The starting design was a 71-residue helical minibinder against a ProQ/FINO family protein from Serratia ficaria.

Target sequence: MPENLSSADVVVATPDTAKPARNKKQRRTARSWANVDKVATVFPLLWPDADARQFRPVKNGIHADVSAWIAANPQAGLSEEEWKQSVRFLVSRLEYLRTVTAGTPRVDLSGEPAGTVTASEENHARRNIAAIRARFVKKPRSPEKDPSRRDTD

Starting binder: SSNLSASEQLYLYFQILNRMIKNGASLSELKTTLDELKRIMLAQGFDEDEVENAFEDMWSLIKEDWAEARQ

Backbone model:
């Protein structure tokens, strides 16, 4: 992390309870979904129902297939960065994690079966889903009155 | 800070919705309440992207909890 880019647009609007300006975070999530939609447009058989946020688990090793495709199709307008961002974002979403169940066929760029989800992969997805749920079921910490509890959280 | 944080509010709202499930609320009642709670958070000026994403996840989880409670 050599460059400390610190948010170029720090939310510096009026202080206190003033309504914070919509900021780059909102655009980043919307851009992430737009990148997912772009991927689904470039590979229309991969996630044919992406507009309804219905997905399928992808082939293990699909990154190499996409890299090769991008190299062979430079005019298509899909970059490696857009692909990587799309996958990084999507695999952390409930919409994708729920599809990762043991025995479910994985799909390649052509929508053809290319392996299956294993029990181990399902267990990993279940842990990620549980982490998302924990956001809502785990009581947040109250402000600390005792500094000795400042455990680098 | 004198008011509840976003995390504290999300925690409380999820508990409210799950209590409603235990008391026999319909999906329609749950959705109406969830939408009202979302509007309340948005009116407080929390980051819209974070609130929308959190409530998408919350609704998805509530639907699962509702379905499980009916079995």
């Amino acid at each position: 992390m050599p460059e400390n880019l610190s948010s170029a647009d720090v939310v510096v609007a009026t202080p206190d309870t003033a309504k914070p300006a919509r900021n780059k975070k909102q655009r980043r999530t919307a851009r992430s979904w737009a990148n997912v939609d772009k991927v689904a447009t470039v590979f229309p058989l991969l996630w044919p129902d992406a507009d309804a946020r219905q997905f399928r688990p992808v082939k293990n090793g699909i990154h190499a297939d996409v890299s090769a495709w991008i190299a062979a199709n430079p005019q298509a307008g899909l970059s490696e960065e857009e692909w990587k961002q799309s996958v990084r974002f999507l695999v952390s979403r409930l919409e994708y994690l729920r599809t990762v169940t043991a025995g479910t066929p994985r799909v390649d760029l052509s929508g053809e079966p290319a392996g299956t989800v294993t029990a181990s992969e399902e267990n990993h997805a279940r842990r990620n889903i549980a982490a998302i749920r924990a956001r809502f079921v785990k009581k947040p910490r109250s402000p600390e009155k005792d500094p000795s509890r400042r455990d680098t959280d | 800070s004198s008011n509840l944080s976003a995390s504290e509010q999300l925690y409380l709202y999820f508990q409210i919705l799950n209590r409603m499930i235990k008391n026999g609320a319909s999906l329609s009642e749950l959705k109406t309440t969830l939408d009202e709670l979302k509007r309340i958070m948005l009116a407080q000026g929390f980051d819209e992207d974070e609130v929308e994403n959190a409530f998408e996840d919350m609704w998805s989880l509530i639907k699962e909890d509702w379905a499980e409670a009916r079995q």

All structures and outcomes here are predictions from a model, with no measurement behind them. The binder lay against the target with its first and third helices. On the first, L10, Y11 and F14 covered the target's stretch from F136 to P140. On the third, M58 and L61 also met the target's F136, while the acidic E56, D57, E64 and D65 paired with target arginines. Each round altered the best design so far, called the parent.

## Round 1: F14L, Q15I, D57S and D65G

The binder's F14 rested on the target's F136 and V137, which Q15 only grazed. D57 and D65 formed salt bridges with the target's R93 and R133, respectively. With all four replaced, the modelled interface deteriorated sharply, and no reliable pose emerged. Shrinking an aromatic side chain while removing both charges probably cost too much, though the effects could not be separated.

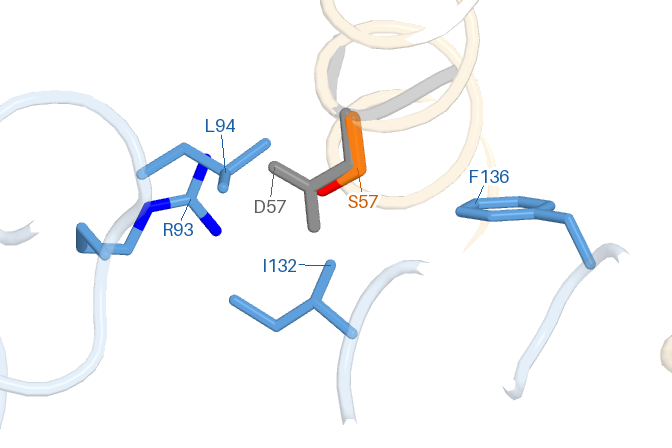
D57S, laid onto the parent's pose near the target's R93, L94, I132 and F136, with the old side chain gray, the new one orange and target residues blue. These views use one predicted model apiece and draw its polar contacts as dashes; some don't hold up in repeat predictions, and the text doesn't count them.

## Round 2: L61I

L61, on the third helix, lay against the target's L94, R133 and F136. Changing it to isoleucine left the modelled interface about level. I61 touched the same residues, suggesting that this patch accepted either branching pattern in a nonpolar side chain of this size.

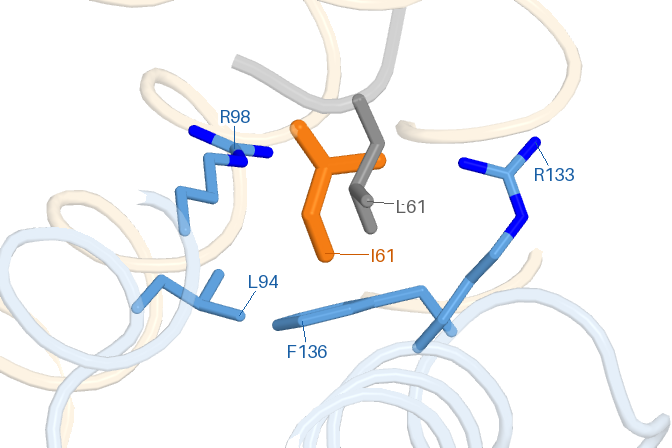
L61I beside the target's L94, R98, R133 and F136.

## Round 3: G45A

G45 sat in a binder loop without a lasting target contact. Alanine made no appreciable difference to the modelled interface. Its added methyl group found no steady partner either.

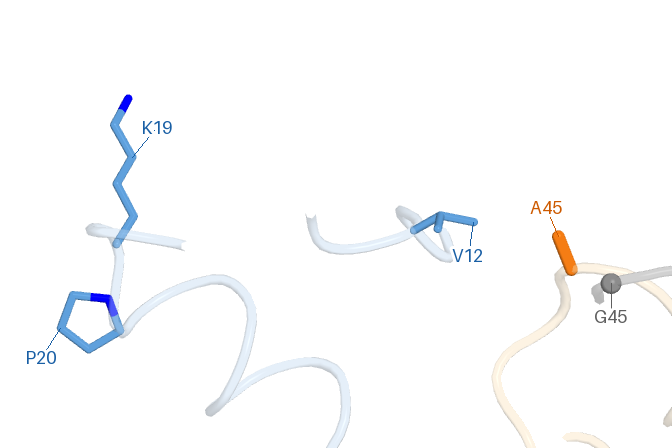
G45A with the target's V12, K19 and P20.

## Round 4: E48K and L61V

The binder's E48, hydrogen-bonded to the target's Q26, became lysine, and L61, on the target's L94, R133 and F136, became valine. The modelled interface held roughly steady. K48 made no stable contact, and V61 kept only R133. The pose shifted, however, bringing the binder's D47, D49 and E50 against the target's R31, with D47 forming a salt bridge. These gains may have offset the losses.

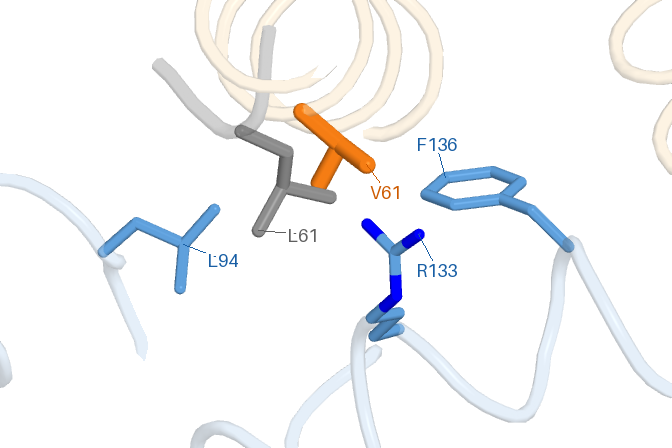
L61V near the target's L94, R133 and F136.

## Round 5: Y11L and M58V

The binder's Y11 stretched along the target's V137, K138, K139 and P140, and M58 touched its F136. When both were shortened, the modelled interface deteriorated severely, leaving no dependable pose. Leucine lacks tyrosine's broad face and valine lacks methionine's reach, so either could have left a gap.

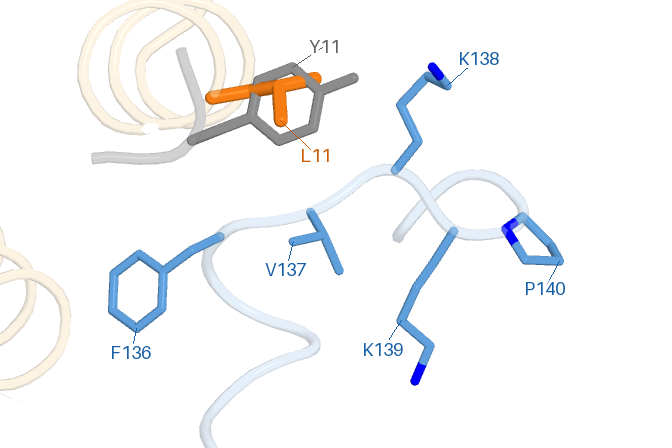
Y11L alongside the target's F136 through P140.

## Round 6: F14E

Glutamate replaced the first-helix ring that covered the target's F136 and V137. This change alone caused a large deterioration in the modelled interface, and the binder could no longer be placed with confidence. A carboxylate pays heavily for leaving water, and these nonpolar neighbours presumably offered nothing in return.

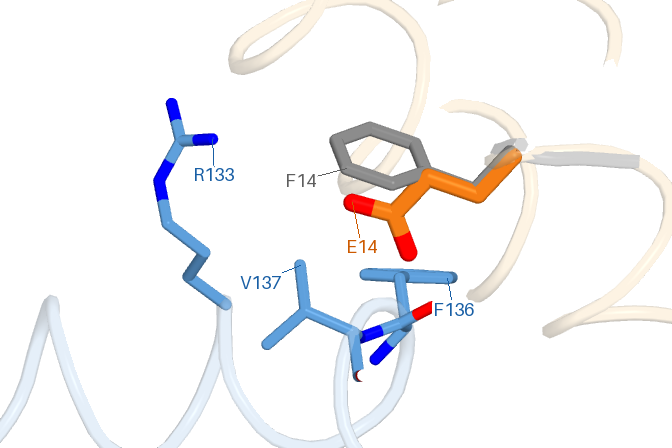
F14E, laid onto the parent's pose by the target's R133, F136 and V137.

## Round 7: D49N and L61N

Asparagine replaced both the binder's D49, which touched the target's Q26 and T29, and L61, which touched its L94, R133 and F136. The modelled interface deteriorated greatly, with no trustworthy pose. A polar amide against leucine and phenylalanine was a plausible cause, although the lost charge at position 49 may also have mattered.

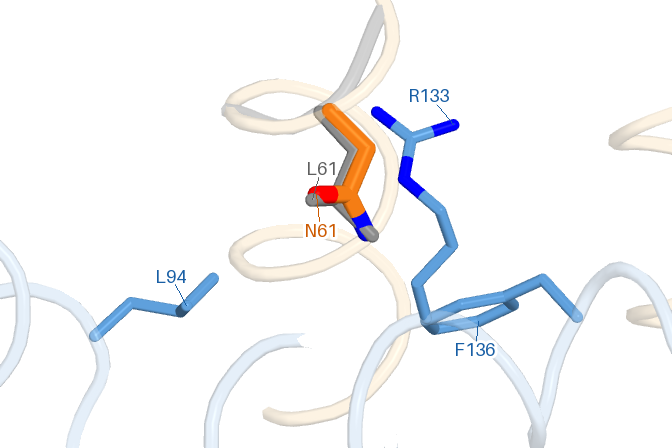
L61N, laid onto the parent's pose by the target's L94, R133 and F136.

## Round 8: A54Y and L61Q

The binder's A54, which just brushed the target's R135 and F136, became tyrosine, while L61, on the patch around the target's L94, became glutamine. A steep deterioration of the modelled interface followed, and the pose was uncertain. The amide may again have suited that patch poorly, or the bulky tyrosine may have crowded F136.

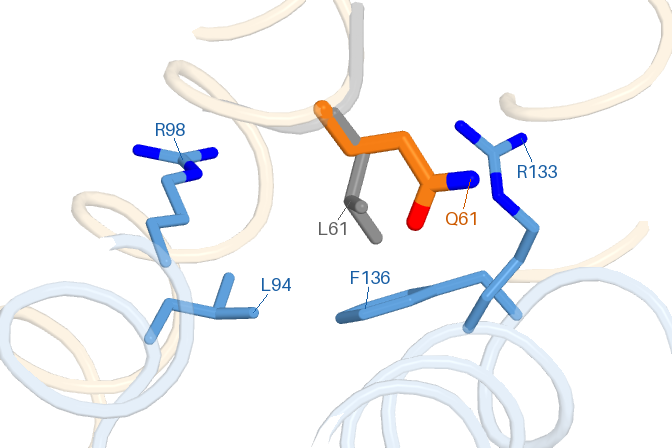
L61Q, laid onto the parent's pose among the target's L94, R98, R133 and F136.

## Round 9: E64Q

E64, late in the third helix, formed a salt bridge with the target's R98. Neutralizing it left the modelled interface essentially unchanged. Q64 had no steady partner, while the binder's S60 gained contact with the target's L94. The bridge seemed dispensable, perhaps because water weakens charge pairs at an interface's edge.

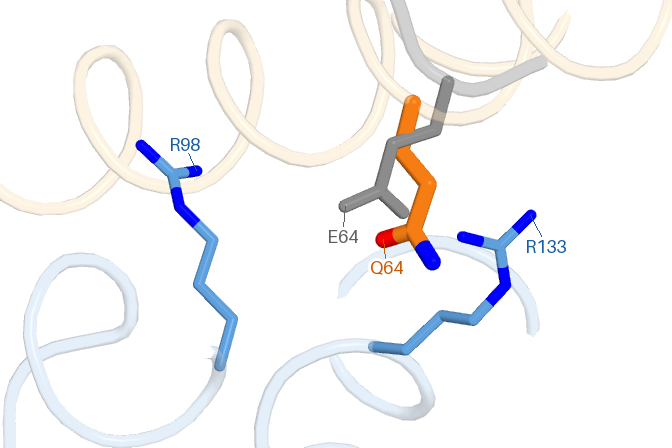
E64Q near the target's R98 and R133.

## Round 10: F14L, D49E, N53Q and E56D

In the parent, F14 covered the target's F136 and V137, D49 touched its Q26 and T29, N53 skimmed its T29 and R93, and E56 paired with R93. Together, the four changes made the modelled interface deteriorate drastically, and no convincing pose remained. Each preserved charge and polarity but altered size. Loss of the F14 ring, shared with rounds 1 and 6, was a likely contributor, though F14L was never tested alone.

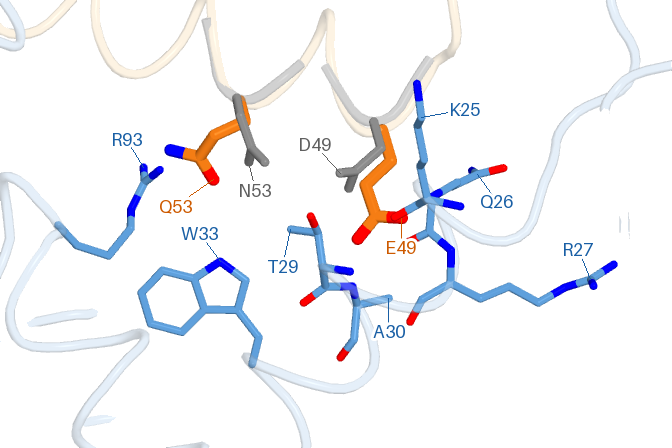
D49E and N53Q, laid onto the parent's pose near the target's K25, Q26, T29, W33 and R93.

## Round 11: A54E, D57K, L61V and E64D

All four changes lay on the third helix. A54 grazed the target's R135 and F136, D57 paired with its R93, L61 met its L94, R133 and F136, and E64 paired with its R98. The modelled interface deteriorated heavily, without a credible pose. Since L61V had been tolerated in round 4 and E64's charge had proved expendable, suspicion fell on K57, positive beside R93, and E54, charged beside F136.

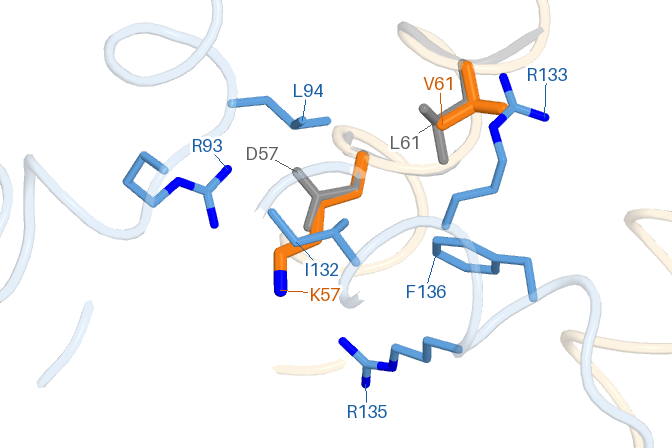
D57K and L61V, laid onto the parent's pose by the target's R93, L94, I132, R133 and F136.

## Round 12: N3H and S5T

N3 and S5 lay in the binder's N-terminal loop, neither in steady contact with the target. With histidine and threonine there, the modelled interface improved, and this variant became the parent. H3 touched and hydrogen-bonded to D153, the target's last residue, while T5 had no consistent partner. The new bond may explain the gain, but chain ends tend to be mobile, and neither change was tested alone.

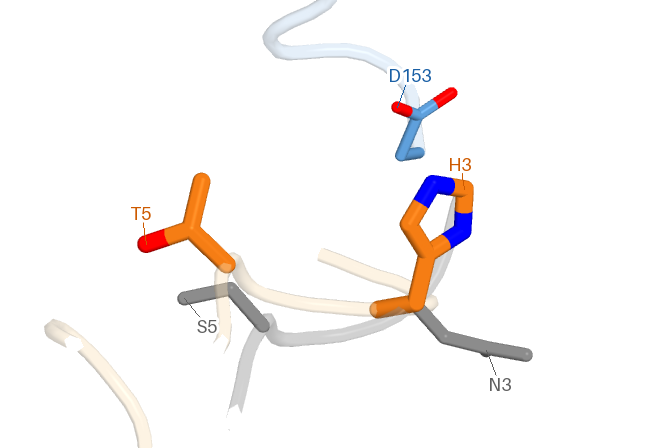
N3H and S5T with the target's D153.

## Round 13: A6K, L12I, S60F and L61F

A6 and L12, on the first helix, had no steady target contacts. On the third, S60 hydrogen-bonded to the target's R98, and L61 lay on its L94, R133 and F136. The modelled interface improved, so all four changes were carried forward.

K6 and I12 stayed clear of the target. In a shifted pose, F60 lay against the target's L94 and R98, and F61 kept leucine's partners while also reaching I129 and I132. Fuller nonpolar packing probably outweighed the loss of S60's hydrogen bonds and E64's salt bridge, though no single change could be credited.

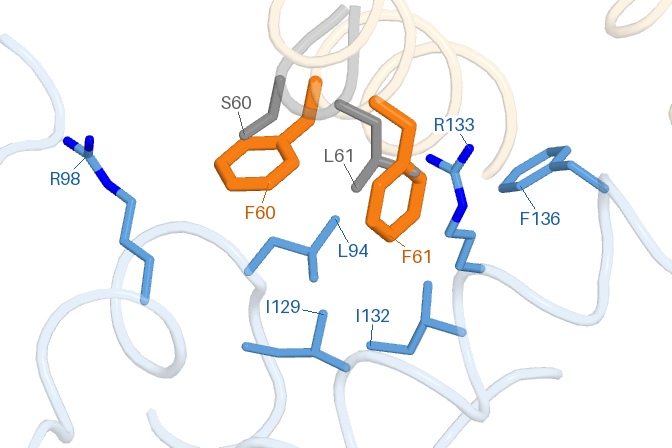
S60F and L61F among the target's L94, R98, I129, I132, R133 and F136.

## Round 14: K6R, Q9W, N53E and F60E

The binder's K6 and Q9 made no lasting target contact, N53 brushed the target's T29 and R93, and F60 rested on its L94 and R98. After these changes the modelled interface deteriorated, and the parent was kept. R6 and W9 found no partners. The pose moved, with E53 forming a salt bridge to the target's R93 and both E60 and E64 to its R98. However, position 60 lost the target's L94, and D49 lost its T29. The added charge pairs apparently could not repay those losses.

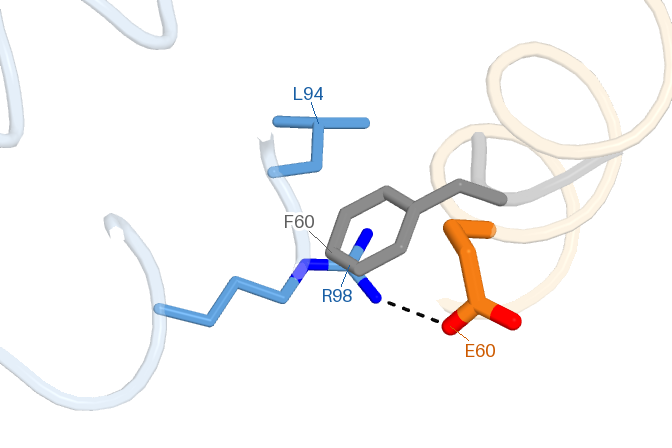
F60E beside the target's L94 and R98.

## Round 15: N53L

Leucine replaced N53, the third-helix residue in glancing contact with the target's T29 and R93. This single change improved the modelled interface and gave a new parent. L53 nestled against R93, whose long side chain offers nonpolar surface as well as charge. As the pose adjusted, the binder's E56 hydrogen-bonded to the target's W33 and moved away from the like-charged E95. F60 reached E95, and E64 regained its bridge to R98. The benefit may therefore have come partly from reseating the helix.

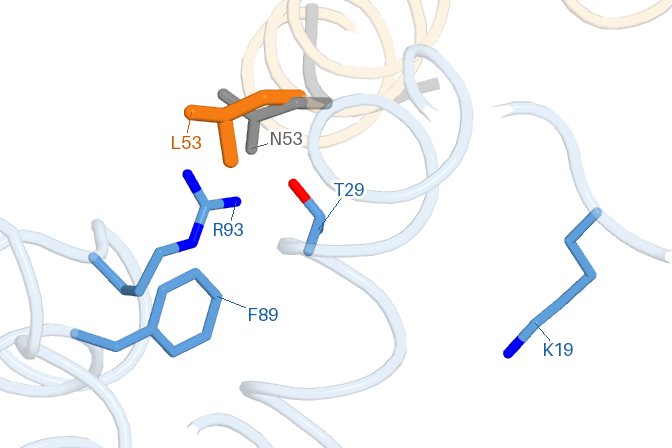
N53L with the target's K19, T29, F89 and R93.

## Round 16: F61Y

The binder's F61 sat among the target's L94, I129, I132, R133 and F136. Adding a hydroxyl to its ring made the modelled interface deteriorate sharply. Y61 kept most of those neighbours but exchanged packing on I129 for a hydrogen bond to its backbone. The binder's Q15 also gained a bond to the backbone of the target's F136, but F14 lost R133, and E56 came near E95 again. The pocket probably accommodated the hydroxyl poorly, despite offering it a partner.

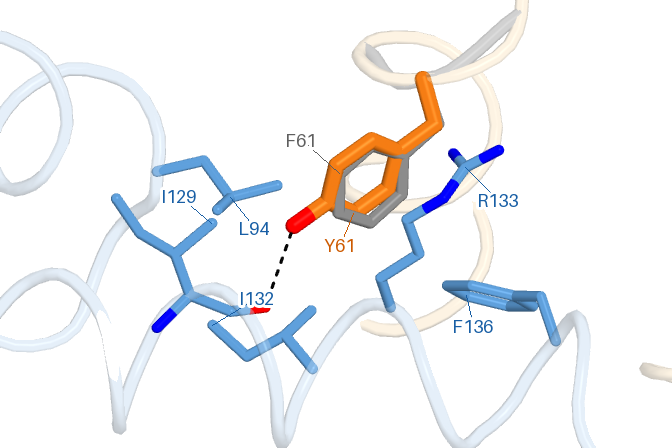
F61Y, with the parent laid onto the new pose, among the target's L94, I129, I132, R133 and F136.

## Round 17: Y11W

Y11, on the first helix, spanned the target's V137 through P140. With tryptophan in its place, the modelled interface neither improved nor deteriorated noticeably, and tyrosine was retained. W11 covered the same residues and added a hydrogen bond to the backbone of V137. Either broad ring seemed sufficient for this stretch.

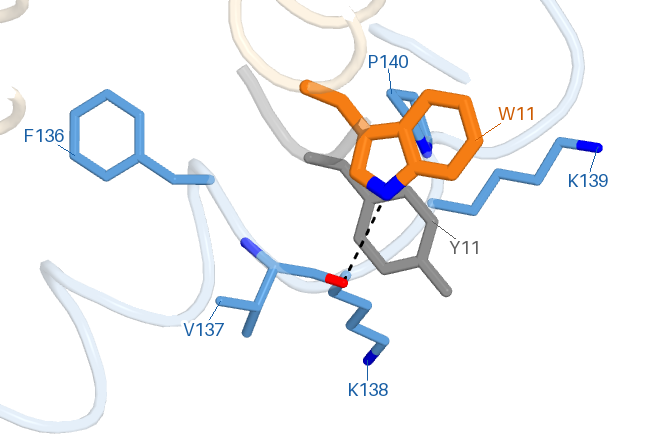
Y11W alongside the target's F136 through P140.

## Round 18: D57T, F60M, F61Y and D65V

The binder's D57 and D65 paired with the target's R93 and R133, respectively. F60 touched the target's L94, E95 and R98, and F61 filled the pocket beside I129 and I132. Replacing all four brought a major deterioration of the modelled interface, with no reliable pose. F61Y was already harmful alone, and removing the acids may have compounded the damage.

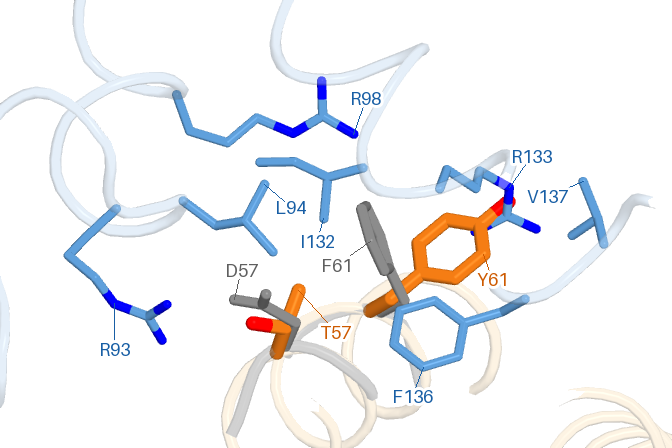
D57T and F61Y, laid onto the parent's pose near the target's R93, L94, I132, R133 and F136.

## What this target wants from a binder

The best design came from round 15 and carried N3H, S5T, A6K, L12I, N53L, S60F and L61F. Its modelled interface was confidently predicted and greatly improved over the start.

Final binder: SSHLTKSEQLYIYFQILNRMIKNGASLSELKTTLDELKRIMLAQGFDEDEVELAFEDMWFFIKEDWAEARQ

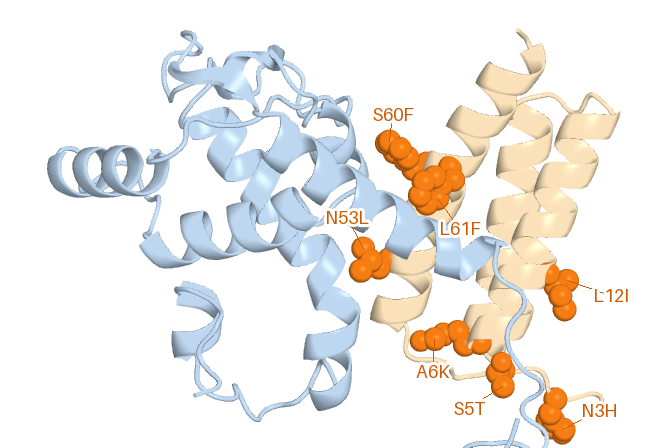
The final complex, with the target pale blue, the binder pale orange and side chains that differ from the start as orange spheres.

The predictions favored a nonpolar core around the target's F136, formed by the binder's L10, F14, M58 and F61. Phenylalanine at 61 reached I129 and I132, while phenylalanine at 60 covered L94 and leucine at 53 lay along R93. Position 11 accepted tyrosine or tryptophan against the target's V137 through P140.

Around that core, the best models kept the binder's E56 and D57 paired with R93, and D65 with R133, although none was changed alone. E64's charge appeared optional. The binder's N-terminal contacts were less certain: in the final model T5 touched the target's P143, and H3 no longer held D153 steadily.

The predictions argued against glutamate at 14 and tyrosine at 61. Less directly, they disfavored leucine at 14, amides at 61, smaller side chains at 11 and 58 together, and removing or reversing the charge at 57. Extra hydrogen bonds or salt bridges did not improve the modelled interface when nonpolar packing was given up alongside them.